# A nanobody against Nocardia FabZ

A tryptophan in a target loop meets a cluster of nanobody side chains at this site on Nocardia FabZ, the 3-hydroxyacyl-[acyl-carrier-protein] dehydratase of fatty acid synthesis. Nothing here is measured: structures and outcomes alike are computed predictions.

Target: MTTPIELLPHRWPLLLLDRVAQVRPGENLHGYLRIKADDPWYADEFPCYLILESWLQAAGVLARWGSDDPDAALLVGRLHDVRLIRPAFAGETVVHRVDIVKAAAGAAICAGVSTVAGEPILQIGQAVVSLRGGTR

Starting nanobody: QVQLQESGGGLVEAGGSLRLSCLGSGLTSSIAIMGWFRQAPGKEREFVASITWSDGSTNYADSVKGRFTISRDNAKNTVYLQMSSLKPEDTAVYYCAGDRLLSPAVWGQGTQVTVSS

The predicted pose of the binder on its target:
């Protein structure tokens, strides 16, 4: 039950999402990232900021789910109540939970958490994710 | 439109030093982590070093620890890579890359570093 990560414009070294699952369109999903020692950006740890980027990519998949415009830009507006608890390390799998709290007019207010083995490593109270039309 | 431009590359003898710069232009304050990558002839691009804009946290590949230092100047939107004790195996095109939240990566065009023996 893998969704196409092809919904994201991101590529190496900033495609930071392996797959999504349990997708409930307009509501929530889970995203997954396995941390490997040979990942770009990884040296002694996978940085907290990139865990946030990975969570946002999962939110972007959810926000774009069902959209017919593959060229629409994904944008993040407001971030609020973001807690960067700890980095991740090789061998760990980061699991994102993304919930749409409210959606309107081409934007979604998302919230959620990222965990390793059930322990929170990132918490997001509010992230506004929007789709902006491409060249027209 | 965010753009990155590297400079400071050149030819240097083994044991020497160089300082690379990566200047960001375009939307202000949009890049939150910057990194240096390098690509030697016939090899894939590899991570060298990174710095988080907000708190200055740094990471280094094992091959450059103790020899390279990444730093930033927030006022100039510039990231530096100070390279010391250079070896011939450091010869590569050096690229900077930046992450904007939820946007595709921004890459510079690269600057050549050549270390002669």
């Amino acid at each position: 039950m893998t969704t196409p990560i092809e919904l994201l414009p991101h590529r190496w070294p900033l495609l930071l999402l392996d797959r999504v699952a349990q997708v409930r369109p307009g509501e929530n999903l889970h995203g997954y990232l396995r941390i490997k020692a040979d990942d770009p950006w990884y040296a002694d740890e996978f940085p907290c900021y990139l865990i946030l980027e990975s969570w946002l990519q999962a939110a972007g998949v959810l926000a774009r789910w069902g959209s017919d415009d593959p060229d629409a830009a994904l944008l993040v507006g407001r971030l609020h109540d973001v807690r960067l608890i700890r980095p991740a390390f090789a061998g760990e799998t980061v699991v994102h939970r993304v919930d749409i709290v409210k959606a309107a007019a081409g934007a979604a207010i998302c919230a959620g958490v990222s965990t390793v083995a059930g322990e929170p490593i990132l918490q997001i109270g509010q992230a506004v994710v929007s789709l902006r039309g491409g060249t027209r | 439109q965010v753009q990155l431009q590297e400079s400071g590359g050149g030819l240097v003898e083994a044991g020497g030093s160089l300082r690379l710069s990566c200047l960001g232009s375009g939307l202000t304050s949009s890049i939150a982590i910057m990194g240096w990558f390098r690509q030697a002839p016939g090899k894939e691009r590899e991570f060298v070093a990174s710095i988080t804009w907000s708190d200055g946290s740094t990471n280094y590949a094992d091959s450059v620890k103790g020899r390279f230092t990444i730093s930033r100047d927030n006022a100039k939107n510039t990231v530096y890579l100070q390279m010391s004790s250079l070896k011939p195996e450091d010869t590569a095109v050096y690229y900077c890359a930046g992450d904007r939240l939820l946007s595709p990566a921004v890459w510079g065009q690269g600057t050549q570093v050549t270390v002669s023996s």

Numbering runs sequentially along each chain, without an antibody scheme, and residues belong to the binder unless assigned to the target. That tryptophan, target W41, lies against I33, F37, F47 and S50, while the binder's CDR3 loop reaches target helix residues E53, L56 and Q57.

## CDR3 and its neighbours

Is A97→V/R100→K/L102→Q likely to make the binder stickier? No, it is predicted to be far less sticky, with no dependable pose. A97 and R100 hardly engage the target, but L102 nestles against target L56, Q57, L74, L75, V76 and V129. Polar glutamine may suit this mostly greasy pocket poorly, though no mutation is isolated.

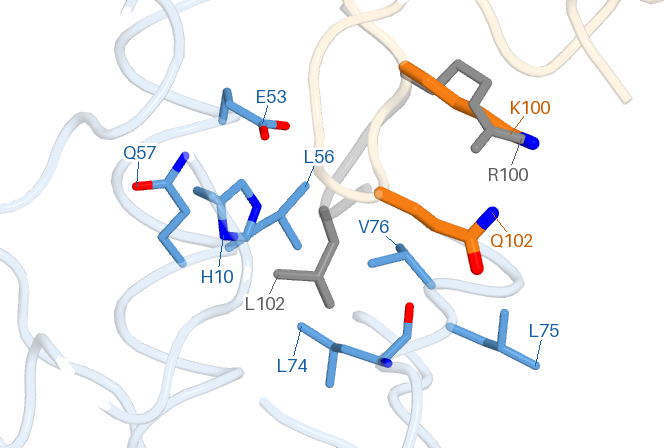
L102→Q/R100→K near target E53, L56 and V76, with old side chains gray, new ones orange and target residues blue. The close-ups each come from a single predicted structure, whose polar contacts are dashed; the text goes by what most predictions agree on, which may be fewer bonds.

Is it true that S54→D/D99→G binds more poorly than the parent sequence? No, predicted binding is stronger, and this design becomes the parent sequence. Glycine removes a negative charge beside target E53, plausibly easing repulsion, while D54 in CDR2 gains packing on target Y49. Either could help, and nearby contacts shift too: L102 loses its backbone hydrogen bond to target H10.

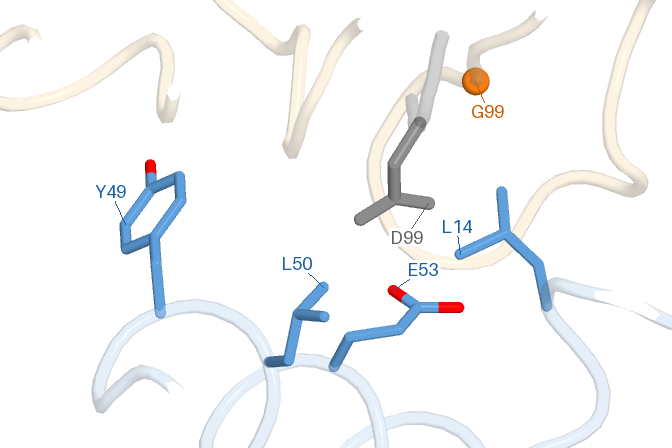
D99→G beside target L14 and E53.

Does G35→N/L102→F/P104→T leave the target bound more firmly? No, far less firmly in the prediction, which cannot place the binder reliably. In the parent sequence, G35 grazes target W41, L102 occupies the pocket and P104 rests on target P9. Crowding or the loss of proline's rigidity could be responsible.

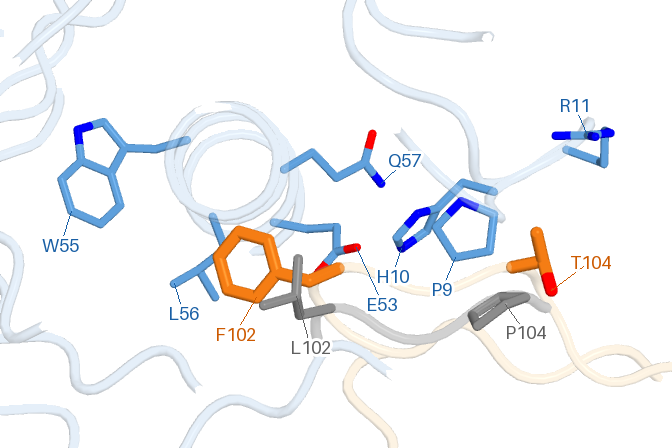
L102→F/P104→T laid onto the parent pose near target P9, L56 and Q57.

Would G35→I/G98→W disrupt binding? Yes, modelled binding is severely disrupted, leaving the pose uncertain. The glycines only brush target W41 and L14, respectively, but their positions may lack room for large side chains.

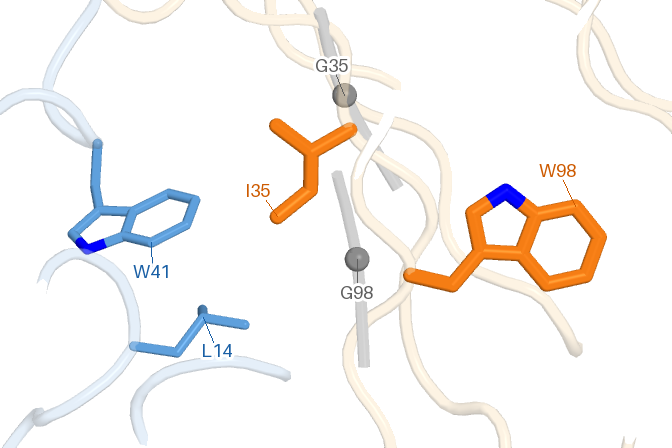
G35→I/G98→W beside target L14 and W41.

Where does L102→K/S103→F land relative to the parent sequence? Far below it in predicted binding, without a convincing pose. Lysine would bring a charge to leucine's largely nonpolar pocket, which is probably costly. S103 makes a backbone hydrogen bond to target H10, which a bulky ring might also disturb.

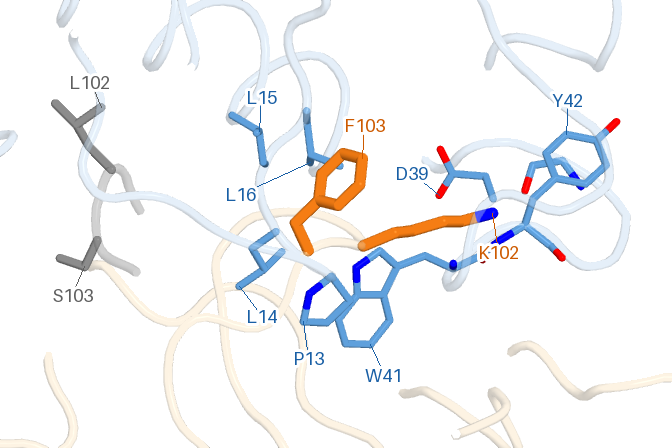
L102→K/S103→F overlaid on the parent pose, with target P13, L14 and W41.

Is I33→T/M34→E/L102→T likely to give a stickier binder? No, a far less sticky one is expected, and no clear pose emerges. Threonine offers less nonpolar surface where I33 meets target W41 and L50, and likewise in the L102 pocket. M34 scarcely reaches the target, but this position usually faces the nanobody core, where charge is unwelcome.

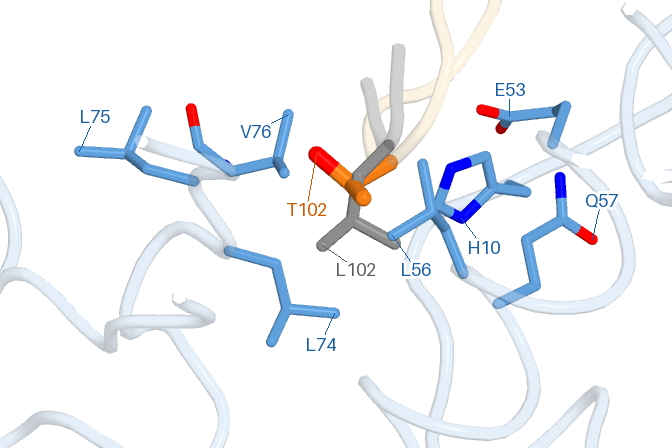
L102→T laid onto the parent pose among target L56, L74 and V76.

Does L102→Y/S103→R/P104→L bind more poorly than the parent sequence? Yes, far more poorly by prediction, with its placement unresolved. The original stretch contacts the pocket and target H10 and P9. Enlarging these side chains while removing proline may distort the whole turn.

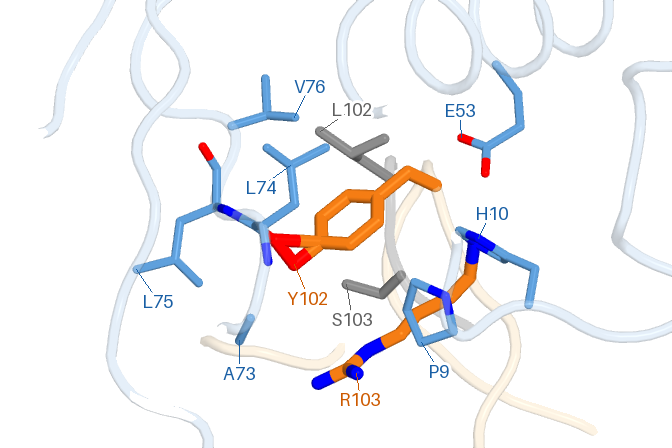
L102→Y/S103→R near target P9, H10 and L74.

## CDR1, CDR2 and the base of CDR3

Does I31→W/A32→L/N59→F hold the target more firmly? Yes, the computed hold is firmer, and this design becomes the parent sequence. L32 packs against target Y49 and E53, where alanine only skimmed the helix. F59 trades asparagine's contact with target A43 for target E45 and P47, and aromatic rings often pair well with proline. W31 makes no lasting contact, while D54 gains a hydrogen bond to target Y49. Despite some packing lost at T52 and L101, L32 and F59 are plausible contributors, though neither is tested alone.

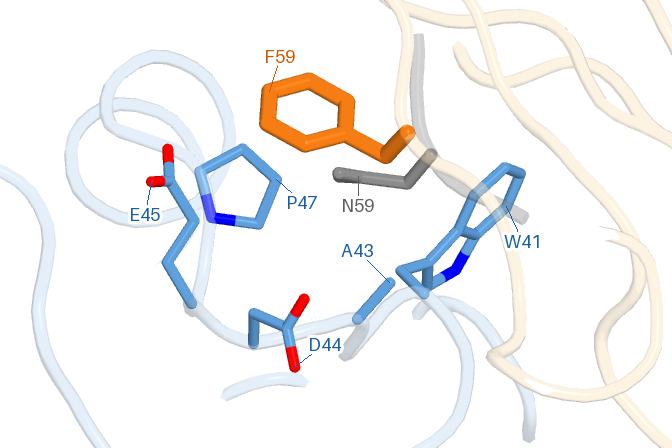
N59→F beside target A43, E45 and P47.

Would D55→N/A97→R/G98→S disrupt binding? Yes, predicted binding falls sharply, and the pose becomes doubtful. The original residues only graze target Y49, W41 and L14, respectively, so lost contacts explain little. Arginine may be too large for the base of CDR3.

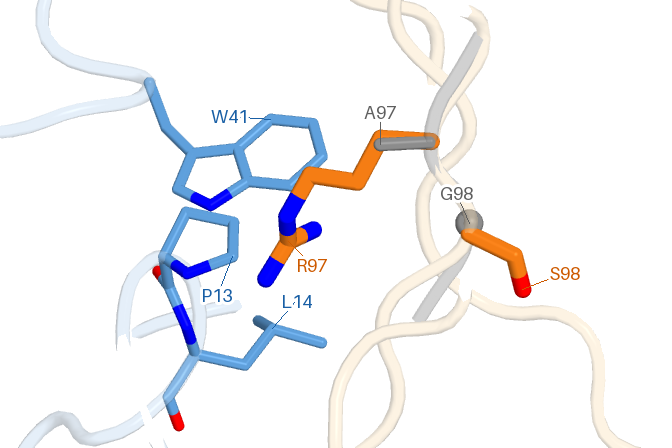
A97→R/G98→S overlaid on the parent pose near target L14 and W41.

Where does D55→K/G99→F/L101→V land against the parent sequence? Far below, in a prediction with no settled pose. D55 and G99 make only glancing contact, whereas L101 leans on target L56. Valine may fall short of that partner, and phenylalanine may crowd target L14.

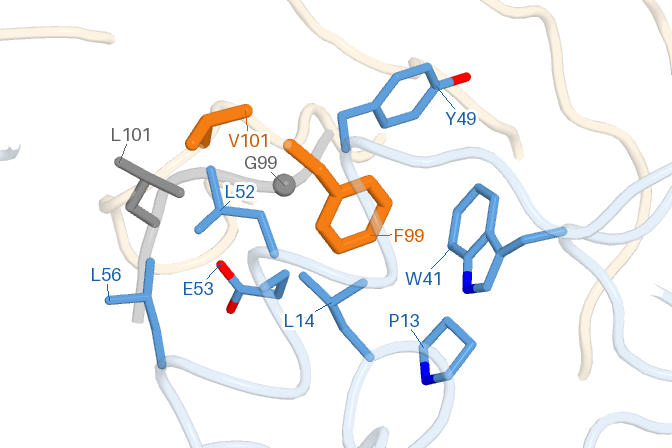
G99→F/L101→V near target L14, E53 and L56.

Is G35→Y/A105→F likely to add stickiness? No, the modelled binder is far less sticky and lacks a trustworthy pose. A105 fits against target P13 and L14, and G35 lies by target W41. Aromatic rings probably overfill one or both spaces.

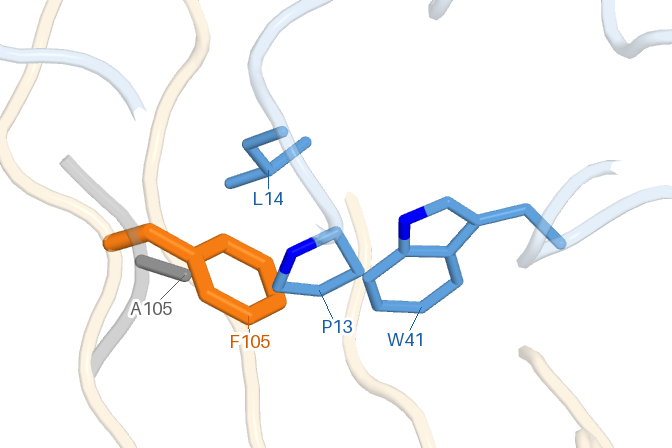
A105→F laid onto the parent pose beside target P13, L14 and W41.

## CDR2 and the CDR3 pocket

Is it true that D54→Y/L102→F binds more poorly than the parent sequence? Yes, predicted binding is weaker, although a pose survives. Y54 still packs on target Y49 but loses the hydrogen bond. F102 keeps leucine's contacts, including the backbone hydrogen bond to target E53, and adds target L8, H10 and G60. The ring can therefore fit, but wider contact need not help: the cost could be pocket strain or the missing bond.

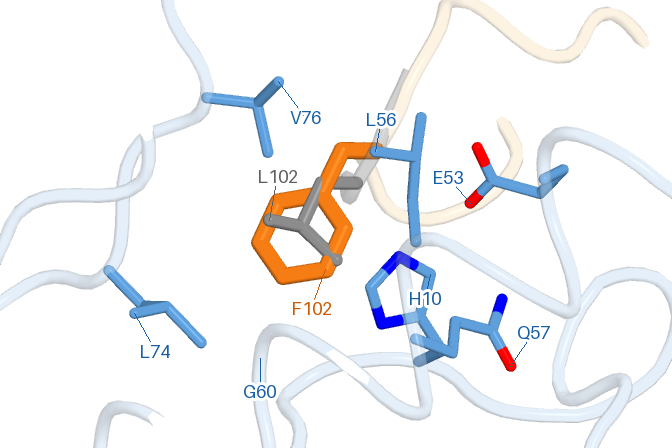
L102→F among target H10, L56, G60 and V76.

Does T52→D/F59→N/S103→R leave the target held more firmly? No, a far looser hold is predicted, with no reliable arrangement. Reverting F59 removes the ring lying on target E45 and P47. The other mutations introduce charges where T52 meets target Y49 and S103 bonds to target H10, so the cause is ambiguous.

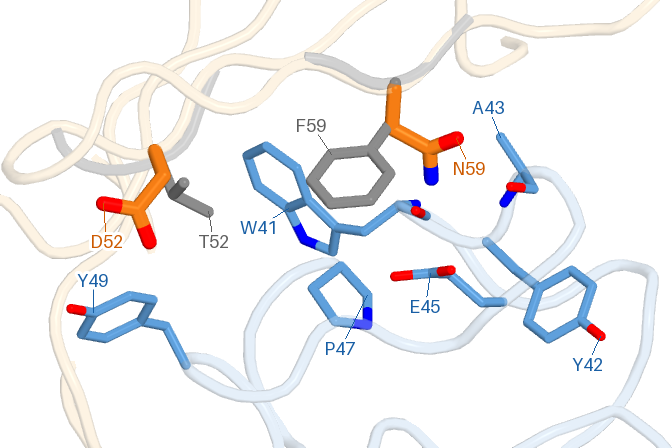
T52→D/F59→N overlaid on the parent pose near target E45, P47 and Y49.

Would L32→A/F59→N/L102→R disrupt binding? Yes, badly in the prediction, which finds no credible pose. Both reversions restore residues that allowed a pose earlier, so suspicion falls on arginine in the greasy pocket, perhaps compounded by reduced packing on target Y49 and P47.

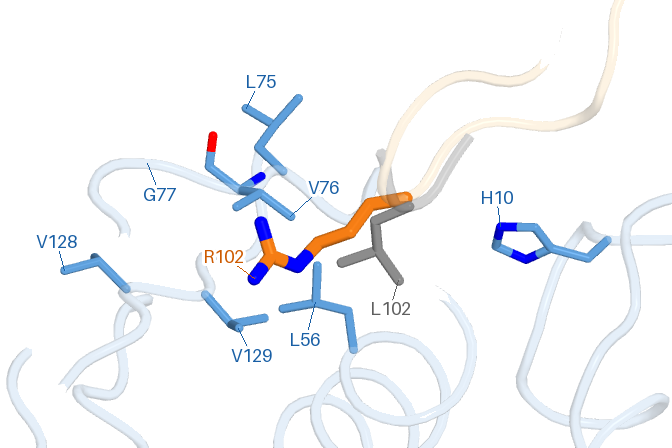
L102→R laid onto the parent pose near target L56, V76 and V129.

## Along the target's loop and helix

Where does R100→S/S103→R/A105→S land relative to the parent sequence? Far below it in computed binding, with its position uncertain. R100 only brushes target E53, though their opposite charges may help. Serine makes the contact with target P13 and L14 more polar, and arginine may fit poorly beside target H10.

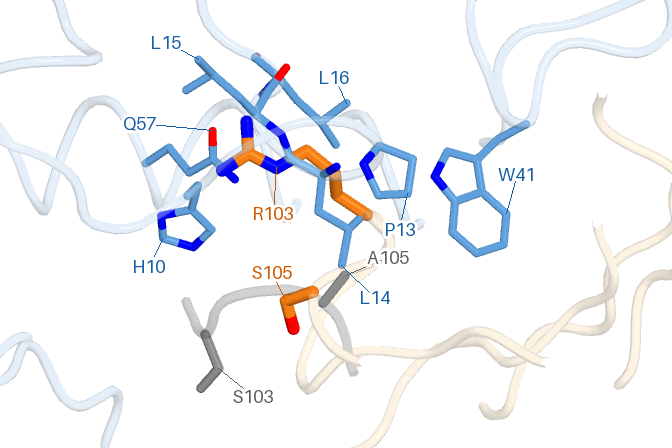
S103→R/A105→S overlaid on the parent pose near target H10, P13 and L14.

Is A97→F/L102→R/P104→L likely to make the binder stickier? No, far less sticky by prediction, and without a dependable pose. The design again puts charge at the pocket position, adds bulk near target W41 and removes the proline resting on target P9. Any of these could contribute.

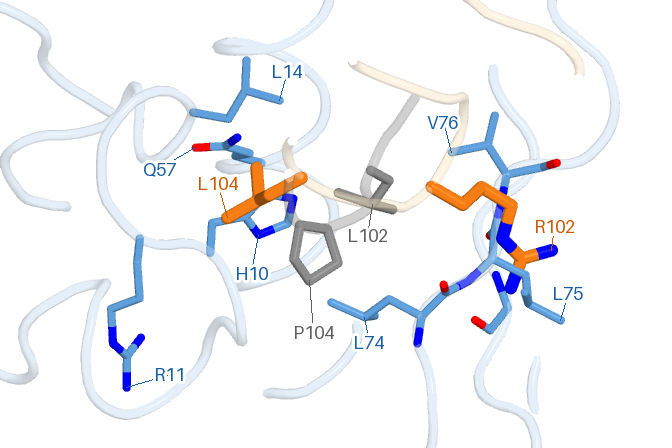
L102→R/P104→L laid onto the parent pose near target H10, Q57 and L74.

Does D55→R/G99→Q/A105→V bind more poorly than the parent sequence? Yes, modelled binding is far poorer, with no well-defined pose. D55 is marginal to target Y49, while G99 and A105 both adjoin target L14. Their larger replacements may prevent CDR3 from lying close to it.

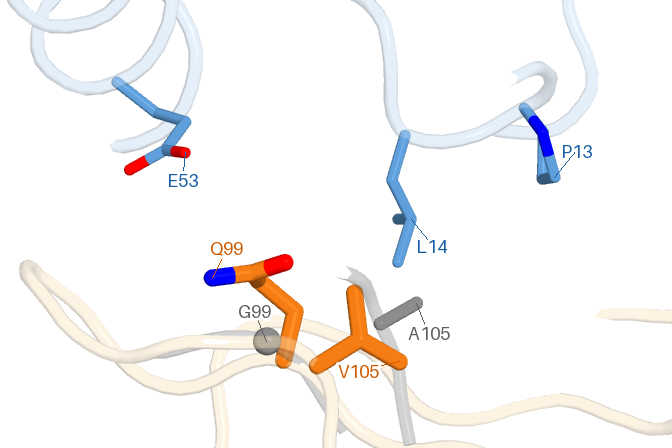
G99→Q/A105→V beside target P13, L14 and E53.

Does I33→L/T52→D/S103→R bind the target more firmly? No, far less firmly in the prediction, and the pose is unresolved. Leucine changes the shape presented to target W41 and L50, and aspartate adds charge near target Y49. Every design containing S103→R fares badly, which casts suspicion on it, but it never appears alone.

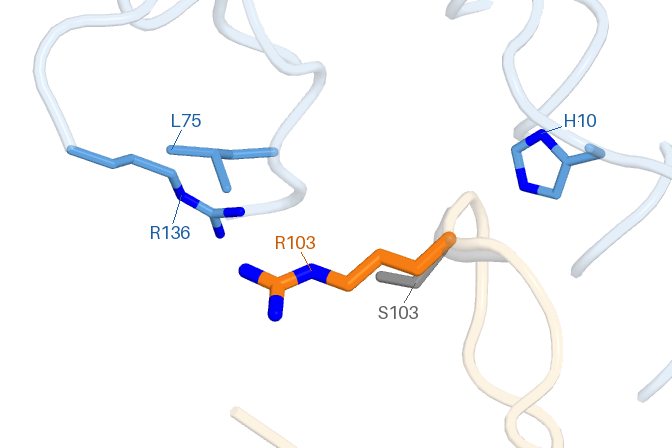
S103→R overlaid on the parent pose near target H10, L75 and R136.

## The whole interface

The best design carries I31→W/A32→L/S54→D/N59→F/D99→G. It is predicted to bind far better than the start, with a confidently modelled interface.

Final nanobody: QVQLQESGGGLVEAGGSLRLSCLGSGLTSSWLIMGWFRQAPGKEREFVASITWDDGSTFYADSVKGRFTISRDNAKNTVYLQMSSLKPEDTAVYYCAGGRLLSPAVWGQGTQVTVSS

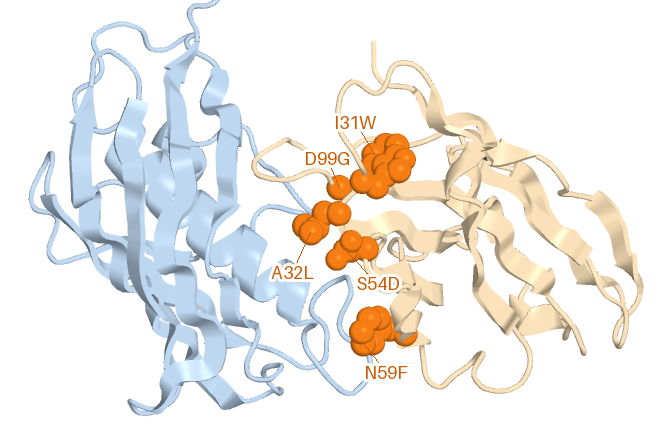
The final complex, with the target pale blue, the binder pale orange and side chains that differ from the start as orange spheres.

The predictions favor a largely nonpolar binding face. I33 and the unvaried F37, F47 and W107 cover the patch formed by target W12, P13 and W41. Leucine at 102 suits the pocket around target L56, L74 and V76, flanked by L101, S103 and P104. The favored combination also offers leucine at 32 and a hydrogen-bonding aspartate at 54 to target Y49, an aromatic ring at 59 to target P47, and uncharged glycine at 99 near target E53.

The predictions disfavor designs with polar or charged residues at 102, large ones at 103, aspartate at 52, or added bulk at 35, 97, 98, 99 and 105. Because every design changes several residues together, these preferences remain inferences about individual positions.